A phenylalanine sits on a helix of our target, a DUF4348 domain-containing protein from Chryseobacterium, with tyrosines, a lysine and an isoleucine for neighbors. Facing it is an 80-residue helical minibinder. The structures and outcomes here are computed rather than measured, so read every effect on binding as a prediction.

The target: MEAKEFKSLVLEVTLKCVDRRPEDWFTFNDKMNTHFVQDNYQPQNIRMDKDELPIIECDLDDSYFLITTDRIISINDGIFDSVNFFNMFDFCGTNEKLNYRNTNEELPKVDTLCIKKVDGGKLIAKIDSHYPAFFTKILIYNILVYKKEGRWYLNPGKRDYK

The starting binder: SSSIERVFQMAIENGPDGAAELLQKAFERNGFELDDHDAKLLVFAAERDEDEFLAMFKKIFPDVSDEEAKKTVKKLFEND

Backbone model:
């Protein structure tokens, strides 16, 4: 599948899974740091492969996160890591991320994404919490489904695949 | 300790796939056939909040009323 078609389909499928549109997102940070990026966008300090397109980025003070048509990239405190979709296995368990809800408890400003690699190891990424993290997890899940099954799950409840 | 908190706790203990399987069984006991992928999407929604879970539930089962959806979610694990 061509990268432009892959990007269009993964975004289309993911947008059908959520009710809150990106223009209606909010963040608990002082600004929204998670953005969809145009095909011609050149991320700083990332060398894109030929025909690789950027999809979504999150640029925080101490970290950078990027999903492309080929891979997930994180830079945490200047340390580069990546996982190509062929090496992406699953989400990590969140045993250490216990989030106890009490009356008046604030949600964290930054959520952590954790992706297990097929060869071992984990990619850790940071993103704006709540709606941006929710959308991004579903986007990554749709990529996992596509890699495992060779098709897109287009509509929740419809069992409609492409 | 709502049904939503229970789904989130299952994801912590069993991972998202394990939580999705348990959620499928809970929905089936309540008369709803839940696809594997729909179950996974509901686990992600539960991680956010009850409103996102209910919105996803109604997206998957669009003929269910708001009241029926809320009632179903409250009962989801009552007979475990």
């Amino acid at each position: 599948m061509e990268a432009k078609e892959f990007k269009s389909l993964v975004l289309e499928v993911t947008l059908k899974c959520v009710d809150r549109r990106p223009e209606d997102w909010f963040t608990f940070n002082d600004k929204m740091n998670t953005h969809f990026v145009q095909d011609n966008y050149q991320p700083q300090n990332i060398r894109m492969d030929k025909d690789e397109l950027p999809i979504i980025e999150c640029d925080l003070d101490d970290s950078y996160f990027l999903i492309t048509t080929d891979r997930i990239i994180s830079i945490n405190d200047g340390i580069f890591d990546s996982v190509n979709f062929f090496n992406m296995f699953d989400f990590c368990g969140t045993n250490e991320k216990l989030n106890y809800r009490n009356t008046n408890e604030e949600l964290p400003k930054v959520d952590t994404l954790c992706i297990k690699k097929v060869d071992g190891g984990k990619l850790i990424a940071k993103i704006d919490s709540h709606y941006p993290a929710f959308f991004t997890k579903i986007l990554i899940y749709n990529i996992l489904v596509y890699k495992k099954e060779g098709r897109w799950y287009l509509n929740p409840g419809k069992r409609d695949y492409k | 300790s709502s049904s939503i908190e229970r789904v989130f706790q299952m994801a912590i203990e069993n991972g998202p796939d394990g939580a999705a399987e348990l959620l499928q069984k809970a929905f089936e006991r309540n008369g709803f056939e839940l696809d594997d992928h729909d179950a996974k999407l509901l686990v992600f929604a539960a991680e956010r909040d009850e409103d996102e879970f209910l919105a996803m539930f109604k997206k998957i089962f669009p003929d269910v009323s708001d009241e029926e959806a809320k009632k179903t979610v409250k009962k989801l694990f009552e007979n475990d």

That phenylalanine is the target's F134. The binder's third helix lies across it and the target's Y141, while the fourth helix meets a target loop around P156. Each step makes one or two swaps in the best binder so far, called the reference, and is compared with it.

How would you characterize the effect of I to K at position 60? Impaired binding, the prediction says. This isoleucine on the binder's fourth helix rests against the target's P156 and G157. Lysine puts a charge where a nonpolar side chain used to be, a likely mismatch, though the variant has no reliable bound structure to inspect. Isoleucine stays.

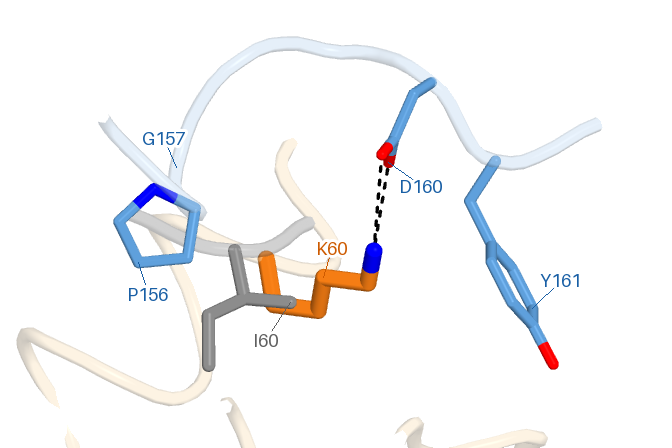
I to K at binder position 60, with the old side chain in gray, the new one in orange, and target residues including P156 and G157 in blue. In every panel, a dashed line is a polar contact in that particular model; the text goes by what most predictions agree on, which may be fewer bonds.

How does K to I at position 40 look alongside I to A at position 60? Poor: predicted binding deteriorates, and neither swap is kept. In the reference, the binder's K40 leans on the target's Y141. Alanine may be too short to cover the target's P156 and G157 as isoleucine does, but the variant's placement is uncertain and either swap could be responsible.

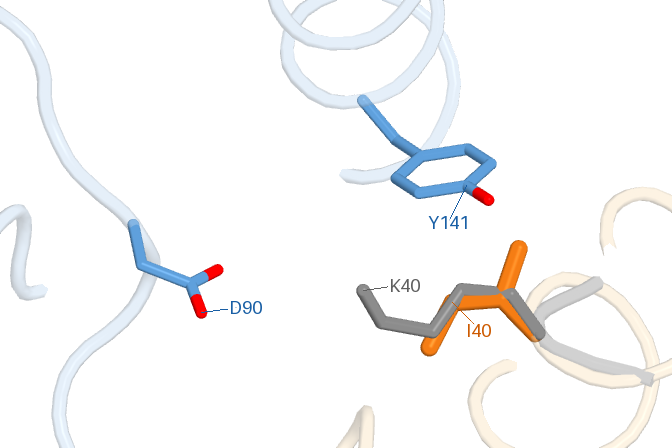
K to I at position 40, overlaid on the reference pose, with target D90 and Y141.

Does D to Q at position 35 improve binding? No, it makes predicted binding far worse. The aspartate, in a binder loop, forms a salt bridge with the target's R159. Glutamine is longer and uncharged, and either difference might matter. With no dependable pose to separate them, the cause remains open, and the reference stands.

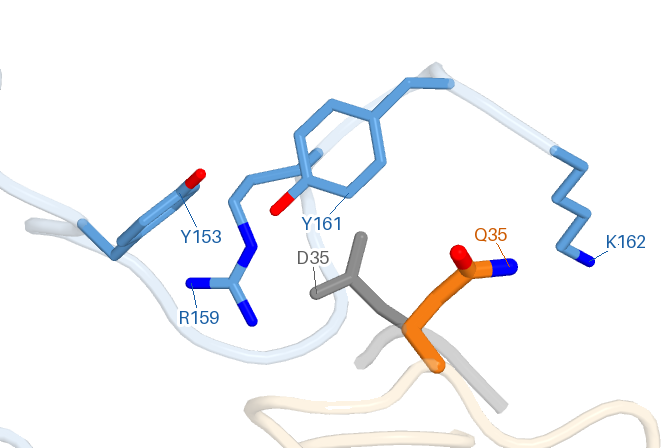
D to Q at position 35, near target Y153, R159 and Y161.

E to K at position 28 with D to R at position 35: good idea or bad? Bad idea, as modeled binding drops. The binder's E28 has no consistent partner on the target, while an arginine at 35 could repel the target's R159. That is only an inference, since the charges flip together and the complex cannot be placed with confidence. Both swaps are dropped.

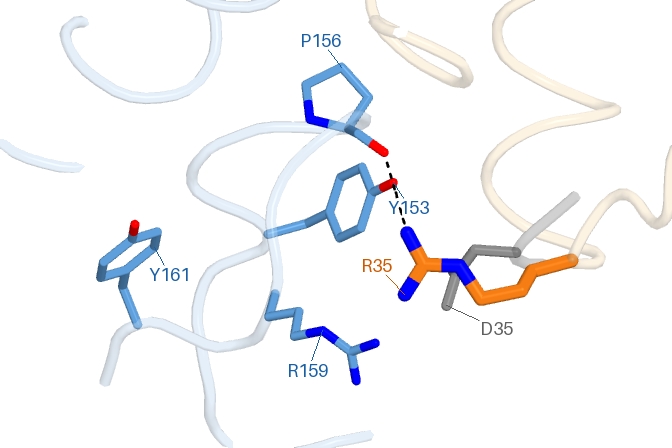
D to R at position 35, with target Y153, P156 and R159.

What is the binding outcome of P to L at position 16? Improved binding is predicted, making this the new reference. The proline on the binder's second helix only grazes the target's F91 and C92, and leucine makes no lasting contact at this stage. Elsewhere, the binder's K59 settles against the target's D19. The contacts hardly explain the gain, though replacing a rigid proline may relax the backbone.

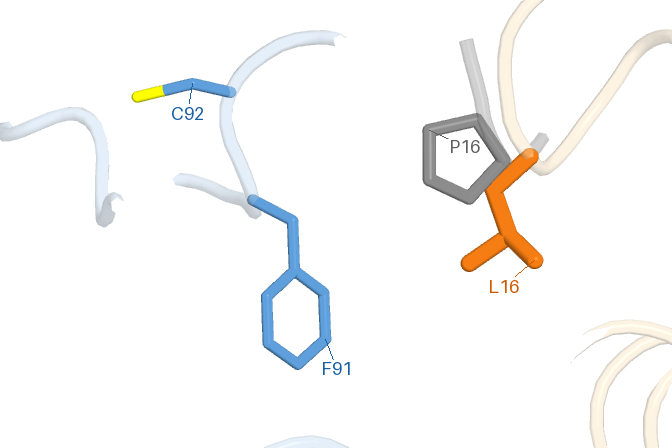
P to L at position 16, beside target F91 and C92.

How do E to I at position 33 and M to E at position 56 look together? Very poor, with a large predicted loss. In the reference, the binder's E33 pairs with the target's R159, and its M56 lies against the target's C17 and P156. One swap removes a charge partner, and the other brings charge to a nonpolar patch. Either could hurt, no trustworthy pose emerges, and neither carries forward.

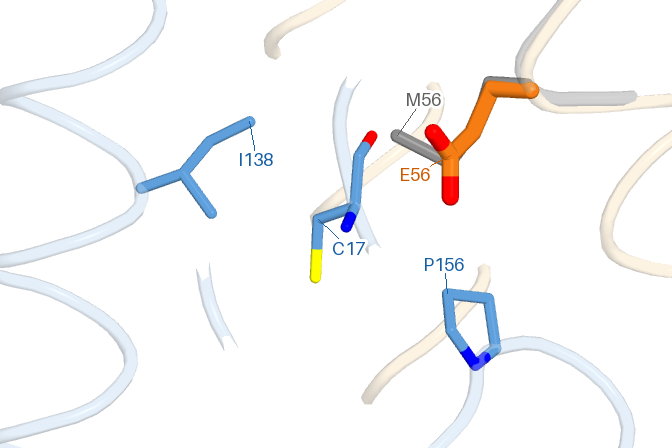
M to E at position 56, overlaid on the reference pose, with target C17, I138 and P156.

Does R to V at position 48 help? Yes, modeled binding improves, and valine joins the reference. The arginine touches the target's H130 and F134 but also sits near its positively charged K97. Valine nestles against the target's Y131 and F134, and its backbone hydrogen bonds to the target's R101. A compact nonpolar residue plausibly suits these rings while easing the repulsion.

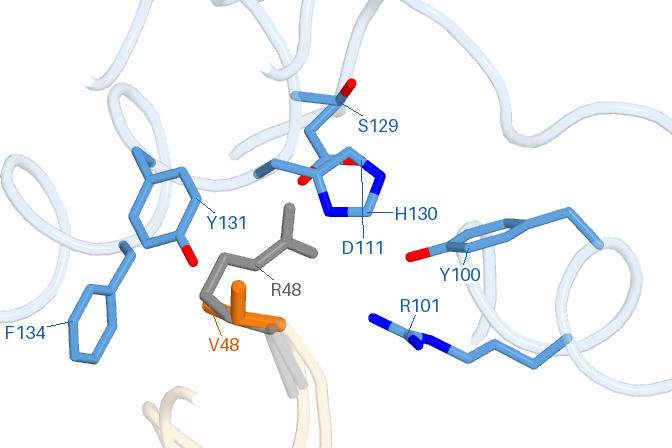
R to V at position 48, among target R101, H130, Y131 and F134.

Is D to S at position 17 plus H to Y at position 37 a good move or a bad one? A good one: predicted affinity rises, and both enter the reference. Serine replaces an acid close to the target's acidic D90 and hydrogen bonds to it instead. At 37, tyrosine keeps histidine's packing against the target's Y141, V145 and Y153, trading hydrogen bonds to Y141 and E149 for one to N142. Both changes make chemical sense, but their contributions cannot be separated.

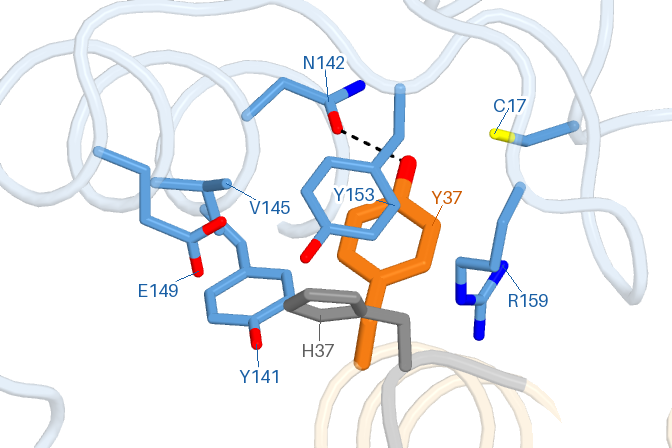
H to Y at position 37, with target Y141, N142, V145, E149 and Y153.

How would you describe the result of F to L at position 8 with D to S at position 35? Essentially unchanged binding in the prediction, so the reference holds. Leucine gives up phenylalanine's contacts with the target's K97 and R101, and serine only brushes the target's R159. The salt bridge from position 35 thus looks dispensable in this setting, and lost charge may not be the whole story behind the earlier glutamine result.

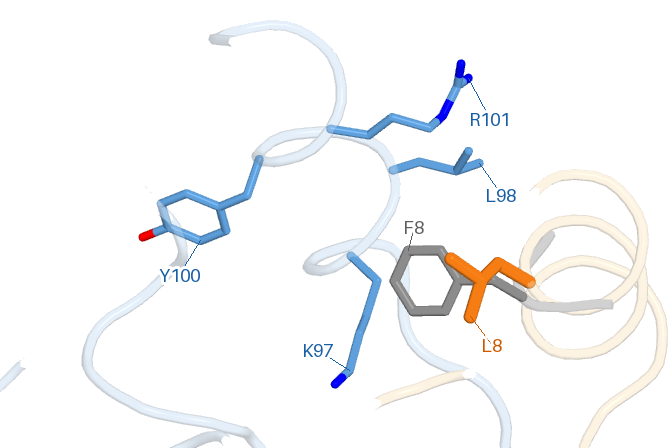
F to L at position 8, near target K97, L98 and R101.

How does E to D at position 47 look for binding? Unremarkable, with computed binding about the same. The shorter acid keeps the salt bridge to the target's K137 and adds one to K97, but lies near the target's negative D111. The binder's first helix also loses some contact. These effects may cancel, and glutamate stays.

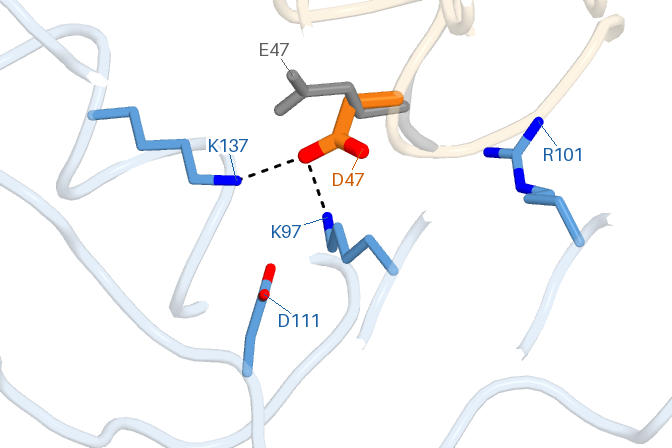
E to D at position 47, with target K97, R101, D111 and K137.

Do D to V at position 36 and A to W at position 45 improve binding? No, they make it far worse in the model, and both are discarded. Position 36 skims the target's Y141 either way. Alanine at 45 sits directly on the target's F134, whereas tryptophan reaches to V18, Y131 and I138, and the binder's F44 loses its own contact with F134. Crowding by the big ring is a reasonable guess, though valine could contribute.

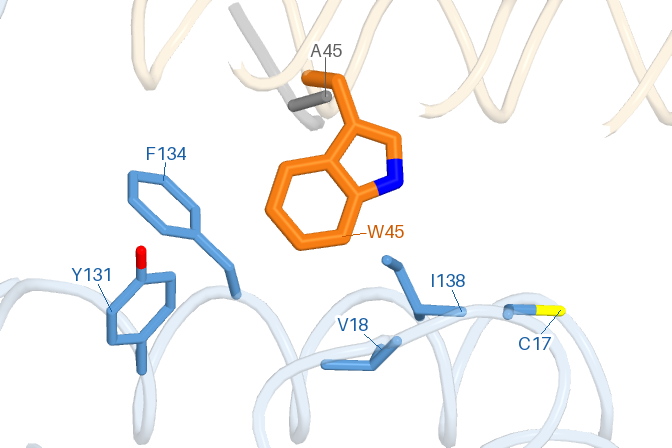
A to W at position 45, among target V18, Y131, F134 and I138.

Y to N at position 37 with E to D at position 52: good idea or bad? Bad idea, since predicted binding falls sharply. Asparagine hydrogen bonds to the target's Y141 but lacks tyrosine's links to V145 and N142. Aspartate gains a salt bridge to the target's R20 and a hydrogen bond to Y131, while the binder's first helix loses packing. The new polar contacts apparently cannot cover the losses, and the reference is unchanged.

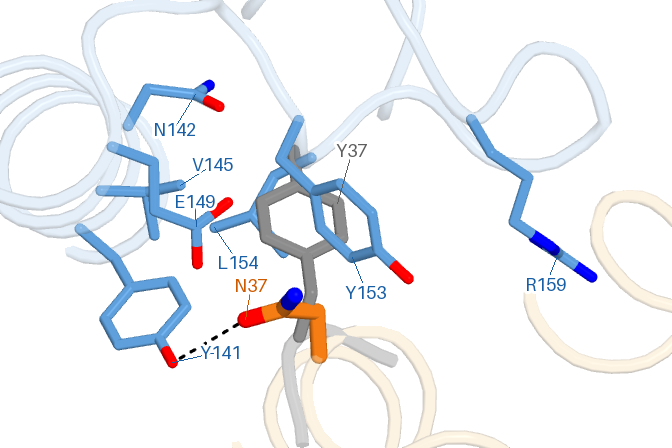
Y to N at position 37, with target Y141, N142, V145 and Y153.

What is the outcome of Y to M at position 37 alone? Severely impaired binding, by prediction, so tyrosine stays. Methionine still reaches the target's Y141, V145 and Y153, and adds R151, but the hydrogen bond to N142 disappears and the binder's first helix again sheds contacts. This single swap suggests that being greasy is not enough here: tyrosine's flat ring, its hydroxyl or both seem to matter.

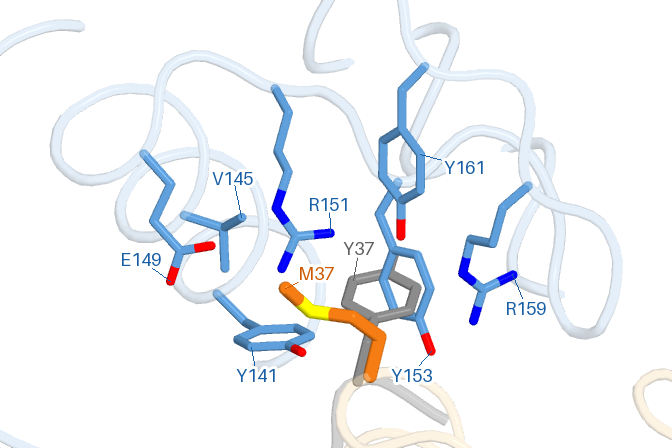
Y to M at position 37, with target Y141, V145, R151 and Y153.

How does F to L at position 8 look when paired with A to Y at position 11? Promising: modeled binding improves, and the pair becomes part of the reference. Alanine scarcely reaches the target's G93, while tyrosine spreads over F91, C92 and G93. Leucine retains contact with the target's R101 but not K97. The added aromatic surface is a tempting explanation, although neither swap is tested alone.

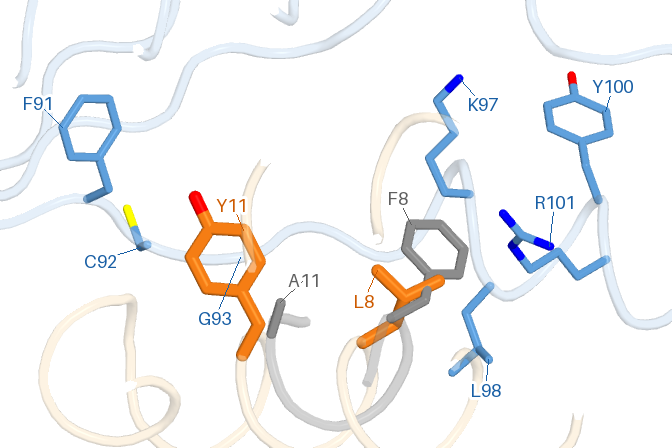
F to L at position 8 and A to Y at position 11, with target F91, C92, G93, K97 and R101.

Does F to Y at position 44 improve binding? No, predicted binding is far worse, and phenylalanine remains. Both rings touch the target's F91, F134, K137, I138 and Y141, so those contacts don't explain the gap. The extra hydroxyl may be costly to bury in this largely nonpolar pocket. Elsewhere, the binder's Y37 slips off the target's V145, and its I60 off the target's G157.

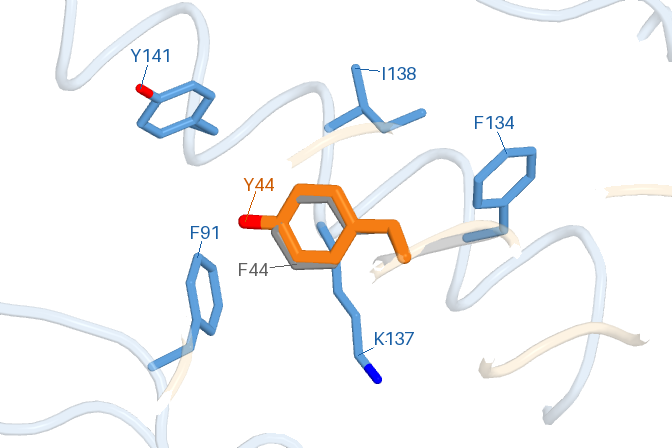
F to Y at position 44, among target F91, F134, K137, I138 and Y141.

Is A to I at position 45 a good move or a bad one? A bad one: expected affinity drops, and alanine is kept. Both side chains meet the target's F134, but with isoleucine the binder's E52 loses touch with that ring and its E47 loses a backbone hydrogen bond to the target's K97. Together with the tryptophan variant, this suggests there is little room at 45.

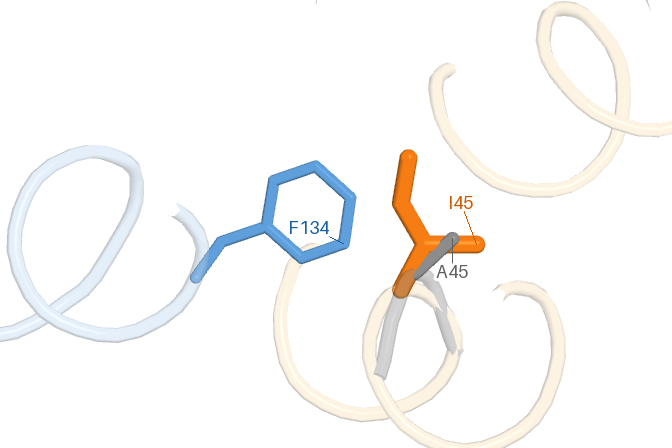
A to I at position 45, beside target F134.

The best design overall ranks far above the start in predicted binding and has a confidently modeled interface. It carries F to L at position 8, A to Y at 11, P to L at 16, D to S at 17, H to Y at 37 and R to V at 48.

Its sequence: SSSIERVLQMYIENGLSGAAELLQKAFERNGFELDDYDAKLLVFAAEVDEDEFLAMFKKIFPDVSDEEAKKTVKKLFEND

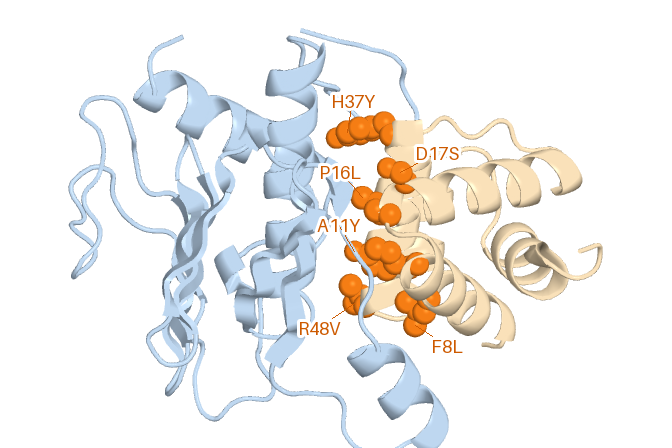
The whole final complex, with the target in pale blue, the binder in pale orange, and side chains that differ from the start as orange spheres.

So what does this target want? The predictions favor a closely fitted third helix on the binder: tyrosine at 37 against the target's Y141, N142, V145 and Y153, leucine at 41 on its I138 and P156, and, around its F134, phenylalanine at 44, a small alanine at 45 and a compact valine at 48.

Around that core, the favored binder covers the target's F91 to L98 stretch with tyrosine at 11 and nonpolar residues at 12 and 16, and offers the target's D90 a neutral serine at 17. It keeps nonpolar side chains at 56 and 60 for the target's P156. An acid at 47 pairs with the target's K137 and a lysine at 59 with its D19, while aspartate at 35 meets its R159, though serine is tolerated there in one pairing.

The predictions argue against bulk at 45, a hydroxyl on the ring at 44, giving up the tyrosine at 37, glutamine at 35 and lysine at 60. More tentatively, they discourage charge at 56 and positive side chains facing the target's K97 or R159.